Engineer: The target is a response regulator from Edwardsiella: MPPLIWLIEDRATAADPLIYTLETEGFNVCWFNHIQPALDALKQQTPHLAIIQLTLPDGSGLALGRHLQERHPALPLLFLASAPEEASQVSAAALPHSAVILPLFRP

The starting nanobody, numbered sequentially along its chain, is: EVQLQASGGGLVQAGGSLRLSCAASGSDIYIGYAAWYRQSPGKERELVAKSRYRKTSYADSVKGRFTISNDAAKNTVDLQMNSLKPEDTAVYYCNARIKSFNGPDPGGYDVWGQGTQVTVSS

Folding the sequences together gives this model.
Amino acid sequence: MPPLIWLIEDRATAADPLIYTLETEGFNVCWFNHIQPALDALKQQTPHLAIIQLTLPDGSGLALGRHLQERHPALPLLFLASAPEEASQVSAAALPHSAVILPLFRP
Amino acid sequence: EVQLQASGGGLVQAGGSLRLSCAASGSDIYIGYAAWYRQSPGKERELVAKSRYRKTSYADSVKGRFTISNDAAKNTVDLQMNSLKPEDTAVYYCNARIKSFNGPDPGGYDVWGQGTQVTVSS
Repeated sequence: MPPLIWLIEDRATAADPLIYTLETEGFNVCWFNHIQPALDALKQQTPHLAIIQLTLPDGSGLALGRHLQERHPALPLLFLASAPEEASQVSAAALPHSAVILPLFRP
Repeated sequence: EVQLQASGGGLVQAGGSLRLSCAASGSDIYIGYAAWYRQSPGKERELVAKSRYRKTSYADSVKGRFTISNDAAKNTVDLQMNSLKPEDTAVYYCNARIKSFNGPDPGGYDVWGQGTQVTVSS
């Protein structure tokens, strides 16, 4: 079974290239465009990795990541920061099995 | 399930323009890949244009005259056809890979739209 990646990202323009790249590399991807559907899906499945945008329409991606790890302590998390101050917030939170990326912003 | 509805065909004189539209119906879906094909009587269906993640490509016979575009907000794929020639007369079909989001299923599936007739008179 190919690894399952969750992508929690509200912008379709940011999500689409990530989904394309990940699927081309052989991963299965579930995309959620806000937090609540991801929480609902957690009742039915657990991903092998969660990629989480830090600022989401219905809350904090960091809070979502913390919540996911409370239920699944070994779940790796990769946060997407839009600005250096967001990346610093992830570092300060010191979540286990986590990293943060500050992608170059280009349309 | 999800359907692609093609529209915008019709009769036009050579040199004219038409805009074809292909709309996907459904909630929490998006178009991952899209293409337009055409088929003249007695010929095989041929690819006209395709689009995926800002990459587009066109059949040589339509380059510079046709433009494919996606509208994620409306879940539509359009084909703008300019400088039409009688040789462009065909039934045009849209084809797209439809994917769901906000659910636990990572999969998608290909869907074909019903054809729309384009007729270019001399």

Analyst: Every structure and binding outcome here is predicted, and none is measured.

Engineer: Is binding lost with the binder mutations Tyr53 to Gln, Gly103 to Asp and Pro104 to Ala?

Analyst: Yes, predicted binding declines sharply. In the starting design, which stays the reference, Tyr53 in CDR2 rests on target Pro17. In CDR3, Gly103 grazes target Cys30 and Phe32, and Pro104 lies against target Gln45. The variant has no reliable pose, and no single mutation can be blamed.

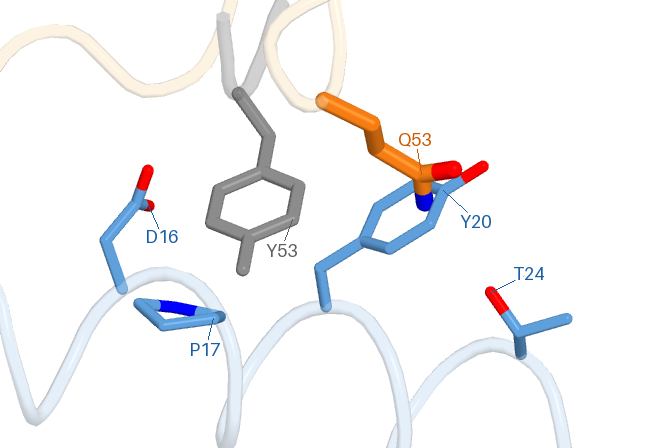
Tyr53 to Gln overlaid on the reference pose, with the old side chain gray, the new one orange and target Asp16, Pro17, Tyr20 and Thr24 blue. Dashes in these pictures mark polar contacts in a single prediction; only those that persist from model to model count as bonds in the text.

Engineer: What would you anticipate from Tyr30 to Asn in the binder?

Analyst: A steep decline in predicted binding. This CDR1 tyrosine leans on target Trp31, and without it the binder cannot be placed with confidence. A small polar amide probably cannot replace the contact between two aromatic side chains.

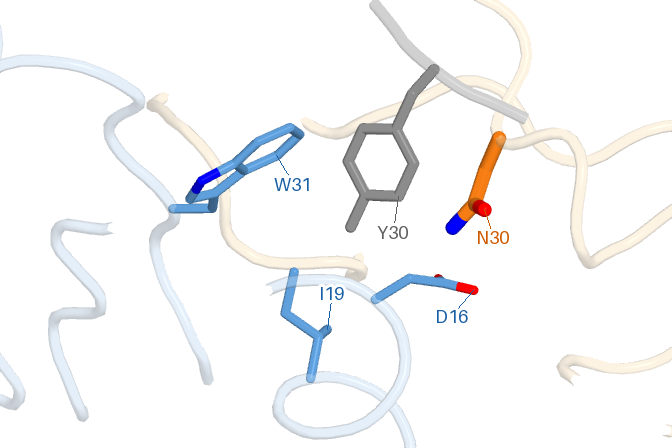
Tyr30 to Asn overlaid on the reference pose, beside target Asp16, Ile19 and Trp31.

Engineer: What happens to binding with Gly103 to Ser?

Analyst: It is predicted to go up, making this design the reference. Serine keeps the faint contacts with target Cys30 and Phe32 and also brushes Trp31, while binder Pro104 now reaches target Ala41. Since serine touches so little, the benefit may come from making CDR3 less flexible.

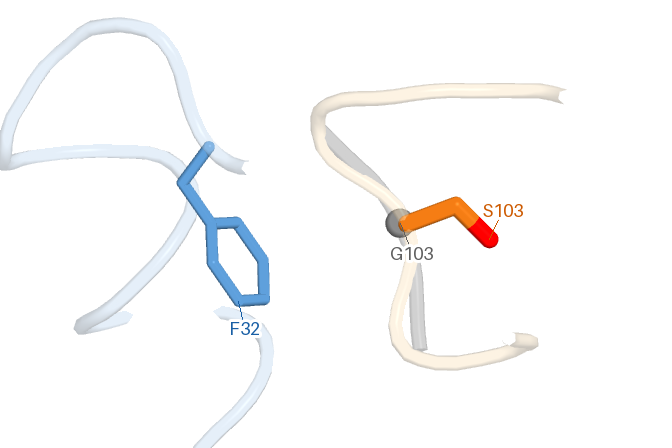
Gly103 to Ser beside target Phe32.

Engineer: Would Gly32 to Arg hurt the binder's grip?

Analyst: No, predicted binding holds about steady. Glycine in CDR1 has no lasting contact, whereas arginine forms salt bridges with target Asp16 and Glu23 and lies against Ile19. Binder Tyr53 also gains contact with target Asp16. The cost of stripping water from those charges may cancel the benefit. The mutation is not kept.

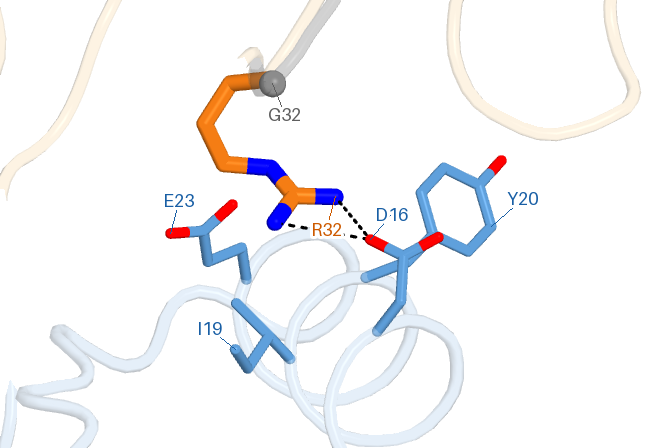
Gly32 to Arg beside target Asp16, Ile19, Tyr20 and Glu23.

Engineer: Does a design with Tyr53 to Arg, Lys55 to Tyr and Pro106 to Gly match, exceed or fall short of the reference?

Analyst: It falls far short in predicted binding. Arg53 trades target Pro17 and Tyr20 for a salt bridge with Asp16, and Tyr55 presses on target Tyr20, which lysine only grazes. In CDR3, proline's close fit against target Leu4, Asn28 and Cys30 gives way to glancing contacts. Binder Tyr30 also loses target Ile19, and binder Pro104 loses target Gln45. The losses seem to outweigh the gains, though each mutation's share is unknown.

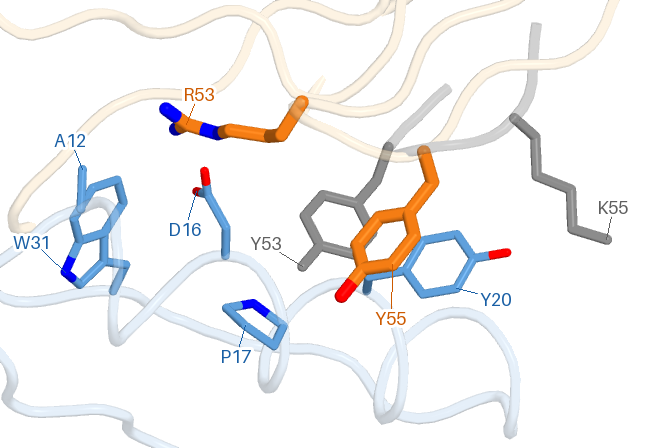
Tyr53 to Arg and Lys55 to Tyr, with target Asp16, Pro17 and Tyr20.

Engineer: Is binding lost with Phe101 to His?

Analyst: Yes, modelled binding drops greatly. Both rings sit against target Trp31 and Asn33 from this CDR3 position, so the contacts do not explain the drop.

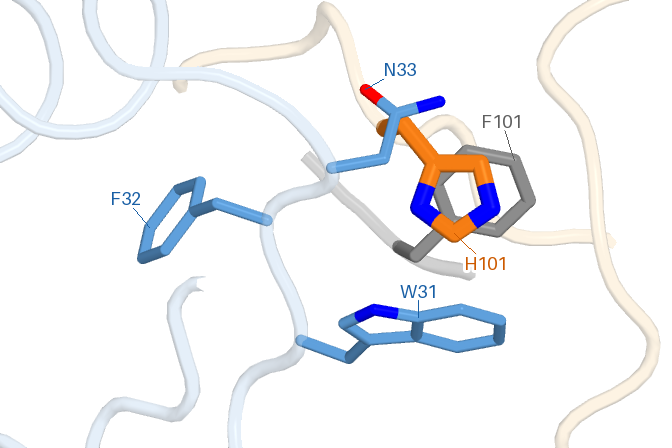
Phe101 to His beside target Trp31, Phe32 and Asn33.

Engineer: What would you expect from Lys55 to Gln, Asn102 to Thr and Ser103 to Arg?

Analyst: A large predicted decline, with no dependable pose. Binder Lys55 and Ser103 touch the target only lightly, but Asn102 in CDR3 is closely engaged. It pairs backbone to backbone with target Trp31, hydrogen bonds to Asn33's backbone and side chain, and rests on Pro37. Disrupting that network is a plausible cause, though this design does not isolate it.

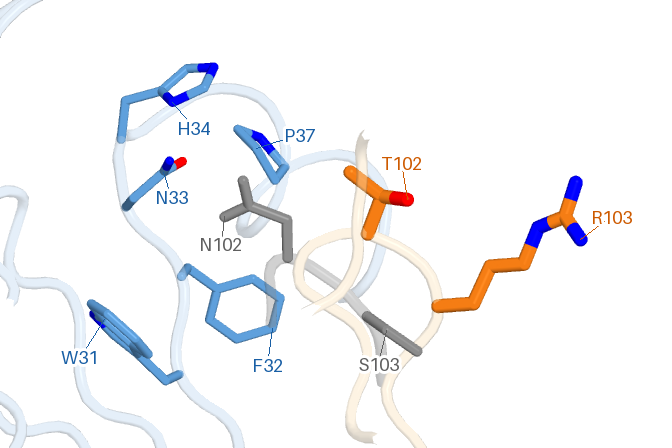
Asn102 to Thr and Ser103 to Arg, with target Trp31, Phe32, Asn33 and Pro37.

Engineer: What happens to binding in the Phe101 to Gly variant?

Analyst: It is predicted to stay about level, but the pose shifts. The ring's contacts with target Trp31 and Asn33 give way to a backbone hydrogen bond with Asn33, and binder Asp28 picks up both residues. Binder Tyr30 moves from target Trp31 to Asp16, while binder Arg52 and Tyr53 lose target Tyr20 and Pro17, respectively. This rearrangement, not seen with histidine, may compensate for the missing ring. The reference keeps Phe101.

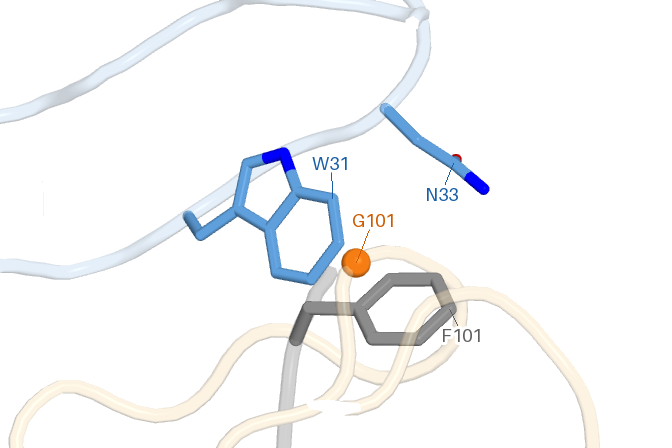
Phe101 to Gly beside target Trp31 and Asn33.

Engineer: Would Asn102 to Val hurt the binder's grip?

Analyst: Yes, predicted binding weakens severely, and no clear pose emerges. Valine's branched, nonpolar side chain cannot make asparagine's hydrogen bonds to target Asn33, which suggests that they help anchor the loop.

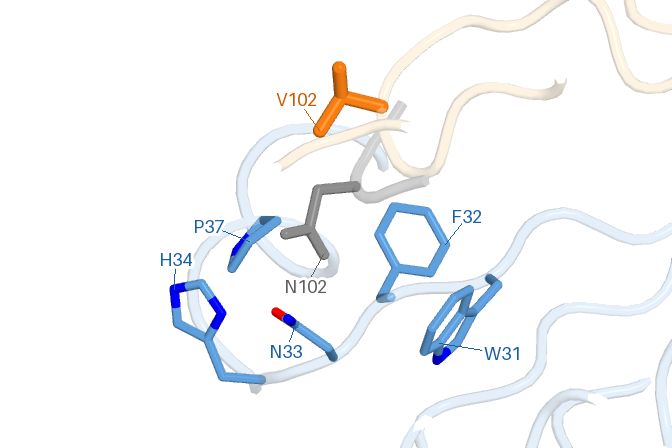
Asn102 to Val overlaid on the reference pose, beside target Trp31, Asn33 and Pro37.

Engineer: How does combining Tyr53 to Trp, Arg54 to Trp and Pro104 to His compare with the reference?

Analyst: Its computed binding falls far short. Trp53 keeps target Pro17 but exchanges Tyr20 for Asp16, and Trp54 loses arginine's faint touch on target Pro107. His104 retains proline's contacts with target Ala41 and Gln45 and adds Gln44. These modest changes do not readily explain so large a decline.

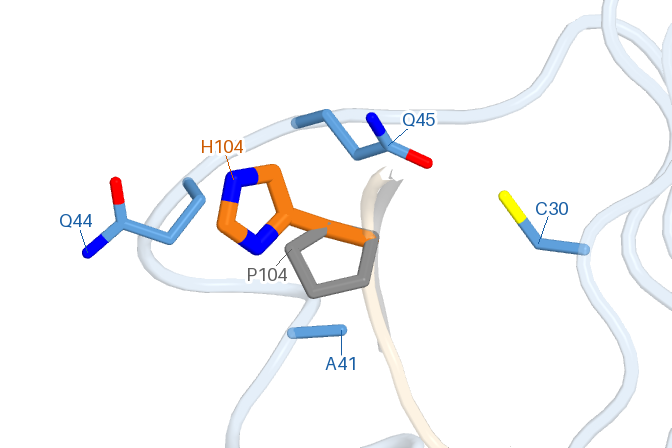
Pro104 to His beside target Cys30, Ala41, Gln44 and Gln45.

Engineer: Is binding lost with Pro106 to Ile?

Analyst: Yes, it is predicted to fall steeply. Proline nestles against Leu4, Asn28 and Cys30 on the target's strands, while isoleucine keeps only Asn28 and the pose moves. Being hydrophobic is apparently not enough, and the compact ring or its backbone constraint probably matters.

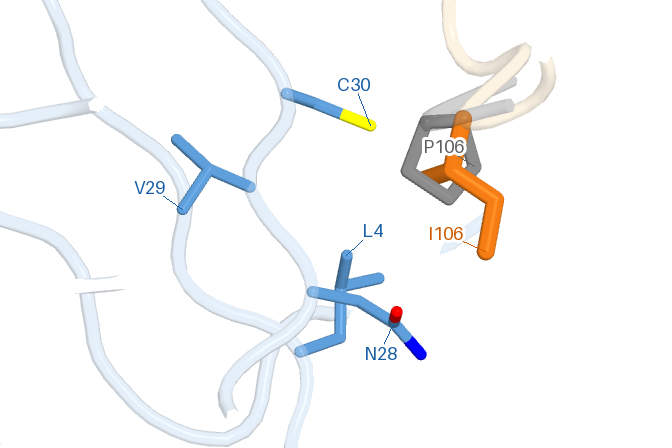
Pro106 to Ile beside target Leu4, Asn28, Val29 and Cys30.

Engineer: What would you anticipate from Arg54 to Asp, Phe101 to Tyr and Ser103 to Pro?

Analyst: A major decline in predicted binding, with the binder's placement uncertain. The mutations reverse a charge near target Pro107, add a hydroxyl to the ring on target Trp31 and Asn33, and constrain the backbone beside binder Asn102. Any of these could contribute.

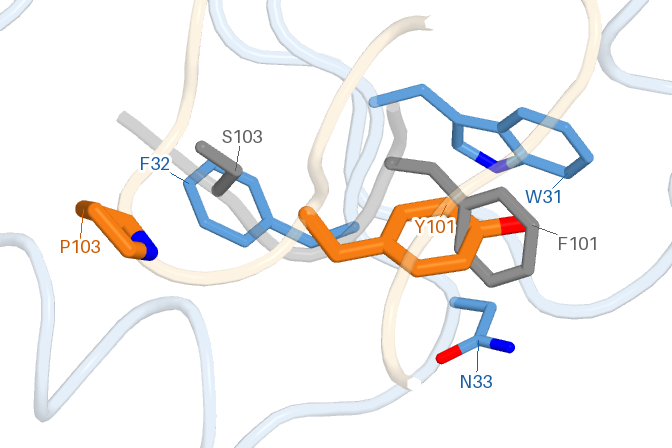
Phe101 to Tyr and Ser103 to Pro, with target Trp31, Phe32 and Asn33.

Engineer: What happens with Tyr53 to Gln, Phe101 to Ser and Asn102 to Met?

Analyst: Modelled binding goes far down, and no trustworthy pose remains. The binder gives up one ring against target Pro17 and Tyr20, another against Trp31, and the amide that bonds to Asn33. Their effects cannot be separated here.

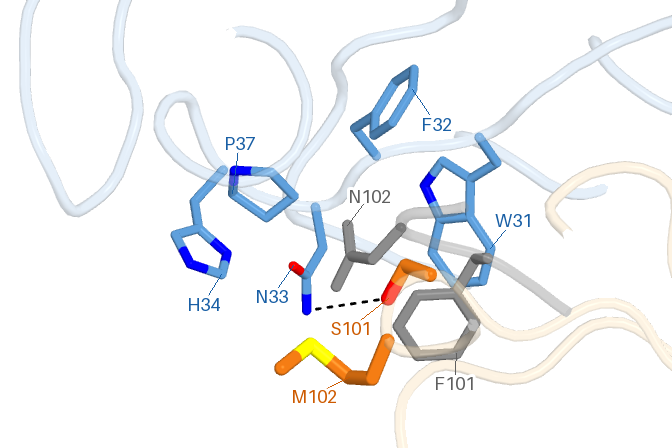
Phe101 to Ser and Asn102 to Met, with target Trp31, Asn33 and Pro37.

Engineer: Would Pro104 to Gln hurt the binder's grip?

Analyst: Yes, it is expected to weaken greatly, leaving the pose unresolved. Proline fits against Ala41 and Gln45 at the end of a target helix, and its backbone hydrogen bonds to Gln45. Glutamine could offer the same backbone bond, so the loss may lie in proline's shape and rigidity.

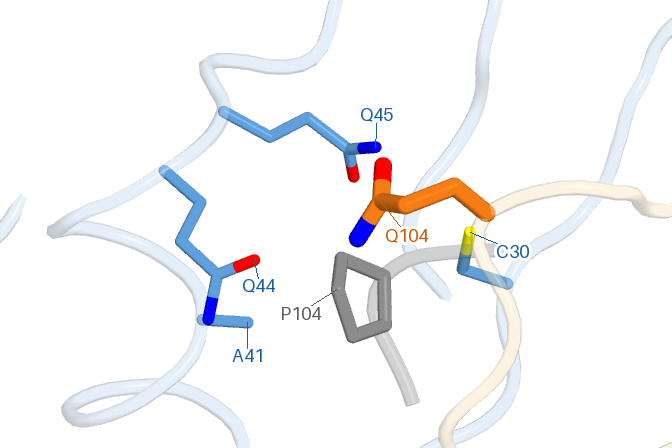
Pro104 to Gln overlaid on the reference pose, beside target Ala41, Gln44 and Gln45.

Engineer: Does Asn102 to Ser retain, exceed or fall short of the reference's binding?

Analyst: It falls far short in the prediction, with no settled pose. Serine can hydrogen bond, but it is probably too short to engage both the backbone and side chain of target Asn33. Together with the valine result, this points to asparagine's particular geometry.

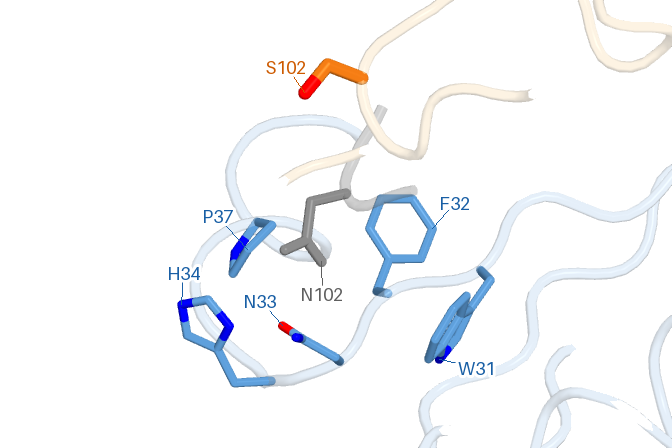
Asn102 to Ser overlaid on the reference pose, beside target Trp31, Asn33 and Pro37.

Engineer: Is binding lost with Ser103 to Ala?

Analyst: No, predicted binding is essentially preserved. Alanine skims target Cys30, Trp31 and Phe32 just as serine does. The hydroxyl thus seems dispensable, consistent with a small residue steadying the loop better than glycine. Serine stays in the reference.

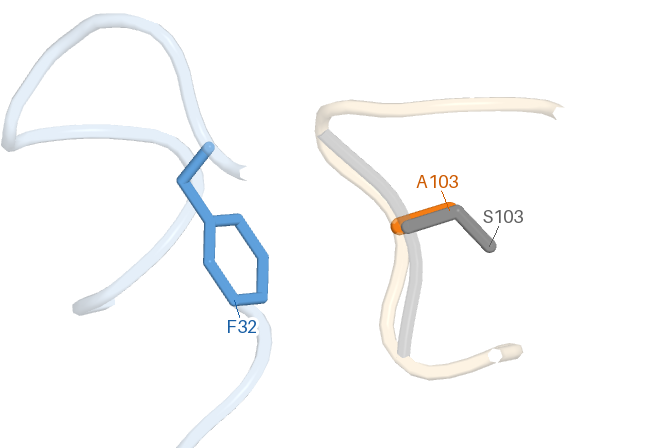
Ser103 to Ala beside target Phe32.

Engineer: What would you expect from Tyr53 to Arg, Phe101 to Arg and Asn102 to Gln?

Analyst: A large decline in computed binding, without a convincing pose. Flexible, charged chains replace the rings facing target Pro17, Tyr20 and Trp31, and the side chain that bonds to target Asn33 grows longer. Glutamine's own effect cannot be judged from this combination.

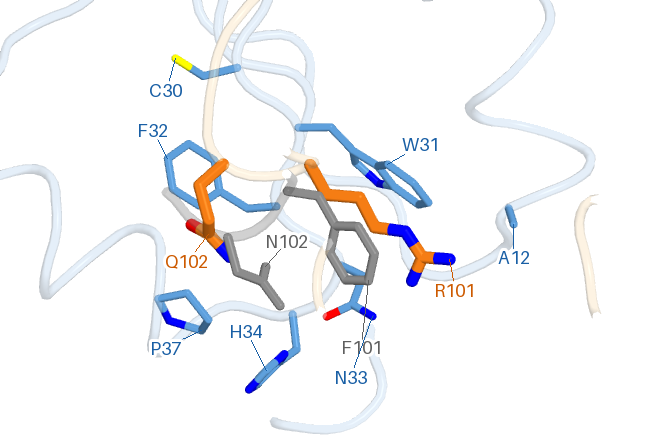
Asn102 to Gln and Phe101 to Arg overlaid on the reference pose, with target Trp31, Asn33 and Pro37.

Engineer: What happens with the binder mutations Asp28 to Asn, Gly32 to Arg and Tyr109 to Gln?

Analyst: Predicted binding goes up, and all three enter the reference. Unlike glycine, Arg32 bridges to target Asp16 and Glu23 and contacts Ile19. Binder positions 28 in CDR1 and 109 in CDR3 have no persistent target contact before or after. Since Arg32 alone makes little difference, one or both of the other mutations seem to matter, although the contacts do not show how.

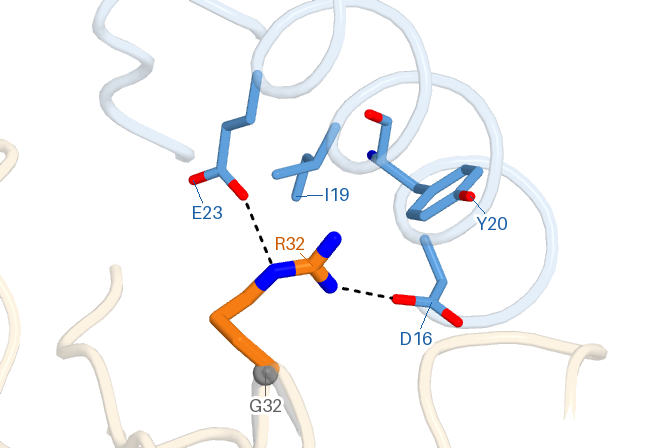
Gly32 to Arg with target Asp16, Ile19, Tyr20 and Glu23.

Engineer: Would Tyr53 to Phe hurt the binder's grip?

Analyst: No, modelled binding holds roughly steady. Either ring lies against Asp16, Pro17 and Tyr20 on the target helix, so the hydroxyl appears to add little. The reference keeps tyrosine.

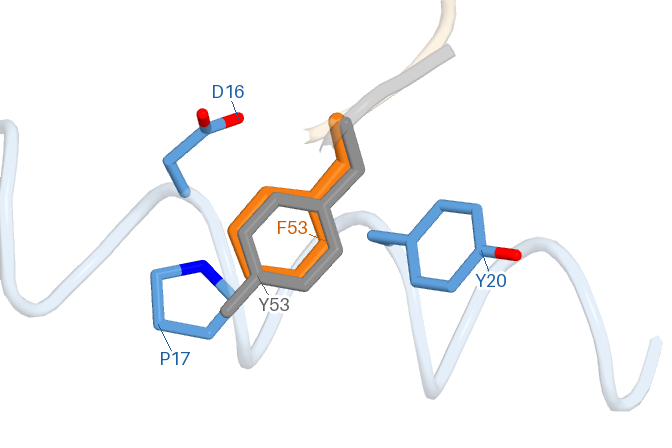
Tyr53 to Phe beside target Asp16, Pro17 and Tyr20.

Engineer: Which design is best overall?

Analyst: The one carrying Asp28 to Asn, Gly32 to Arg, Gly103 to Ser and Tyr109 to Gln. Its predicted binding is far better than the starting design's, with moderate confidence in the interface. Its sequence is: EVQLQASGGGLVQAGGSLRLSCAASGSNIYIRYAAWYRQSPGKERELVAKSRYRKTSYADSVKGRFTISNDAAKNTVDLQMNSLKPEDTAVYYCNARIKSFNSPDPGGQDVWGQGTQVTVSS

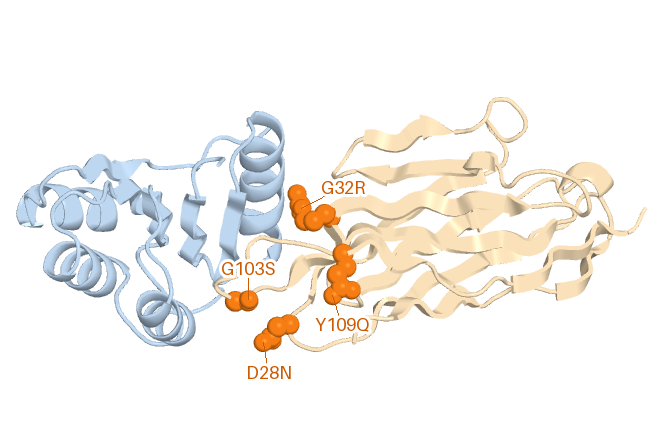
The final complex, with the target pale blue, the binder pale orange and the side chains that differ from the start as orange spheres.

Engineer: What does this target want from a binder?

Analyst: The predictions favor a precisely shaped CDR3 along the target strand around Trp31. That means asparagine at binder position 102 to hydrogen bond with target Asn33, a small serine or alanine at 103, and prolines at 104 and 106. Pro104 fits against target Ala41 and Gln45, and Pro106 against target Leu4, Asn28 and Cys30. Phenylalanine suits binder position 101, though glycine is tolerated in a shifted pose.

They also favor binder Tyr30 against target Ile19 and Trp31, and tyrosine or phenylalanine at 53, joining binder Arg52 on target Tyr20. Positive charges meet that helix's acidic residues: binder Lys99 pairs with target Glu23, and binder Arg32 with both Asp16 and Glu23, though its gain appears only in the design with binder Asn28 and Gln109.

The binder substitutions to avoid are asparagine at 30, histidine at 101, valine or serine at 102, glutamine at 104 and isoleucine at 106, each of which alone greatly weakens predicted binding.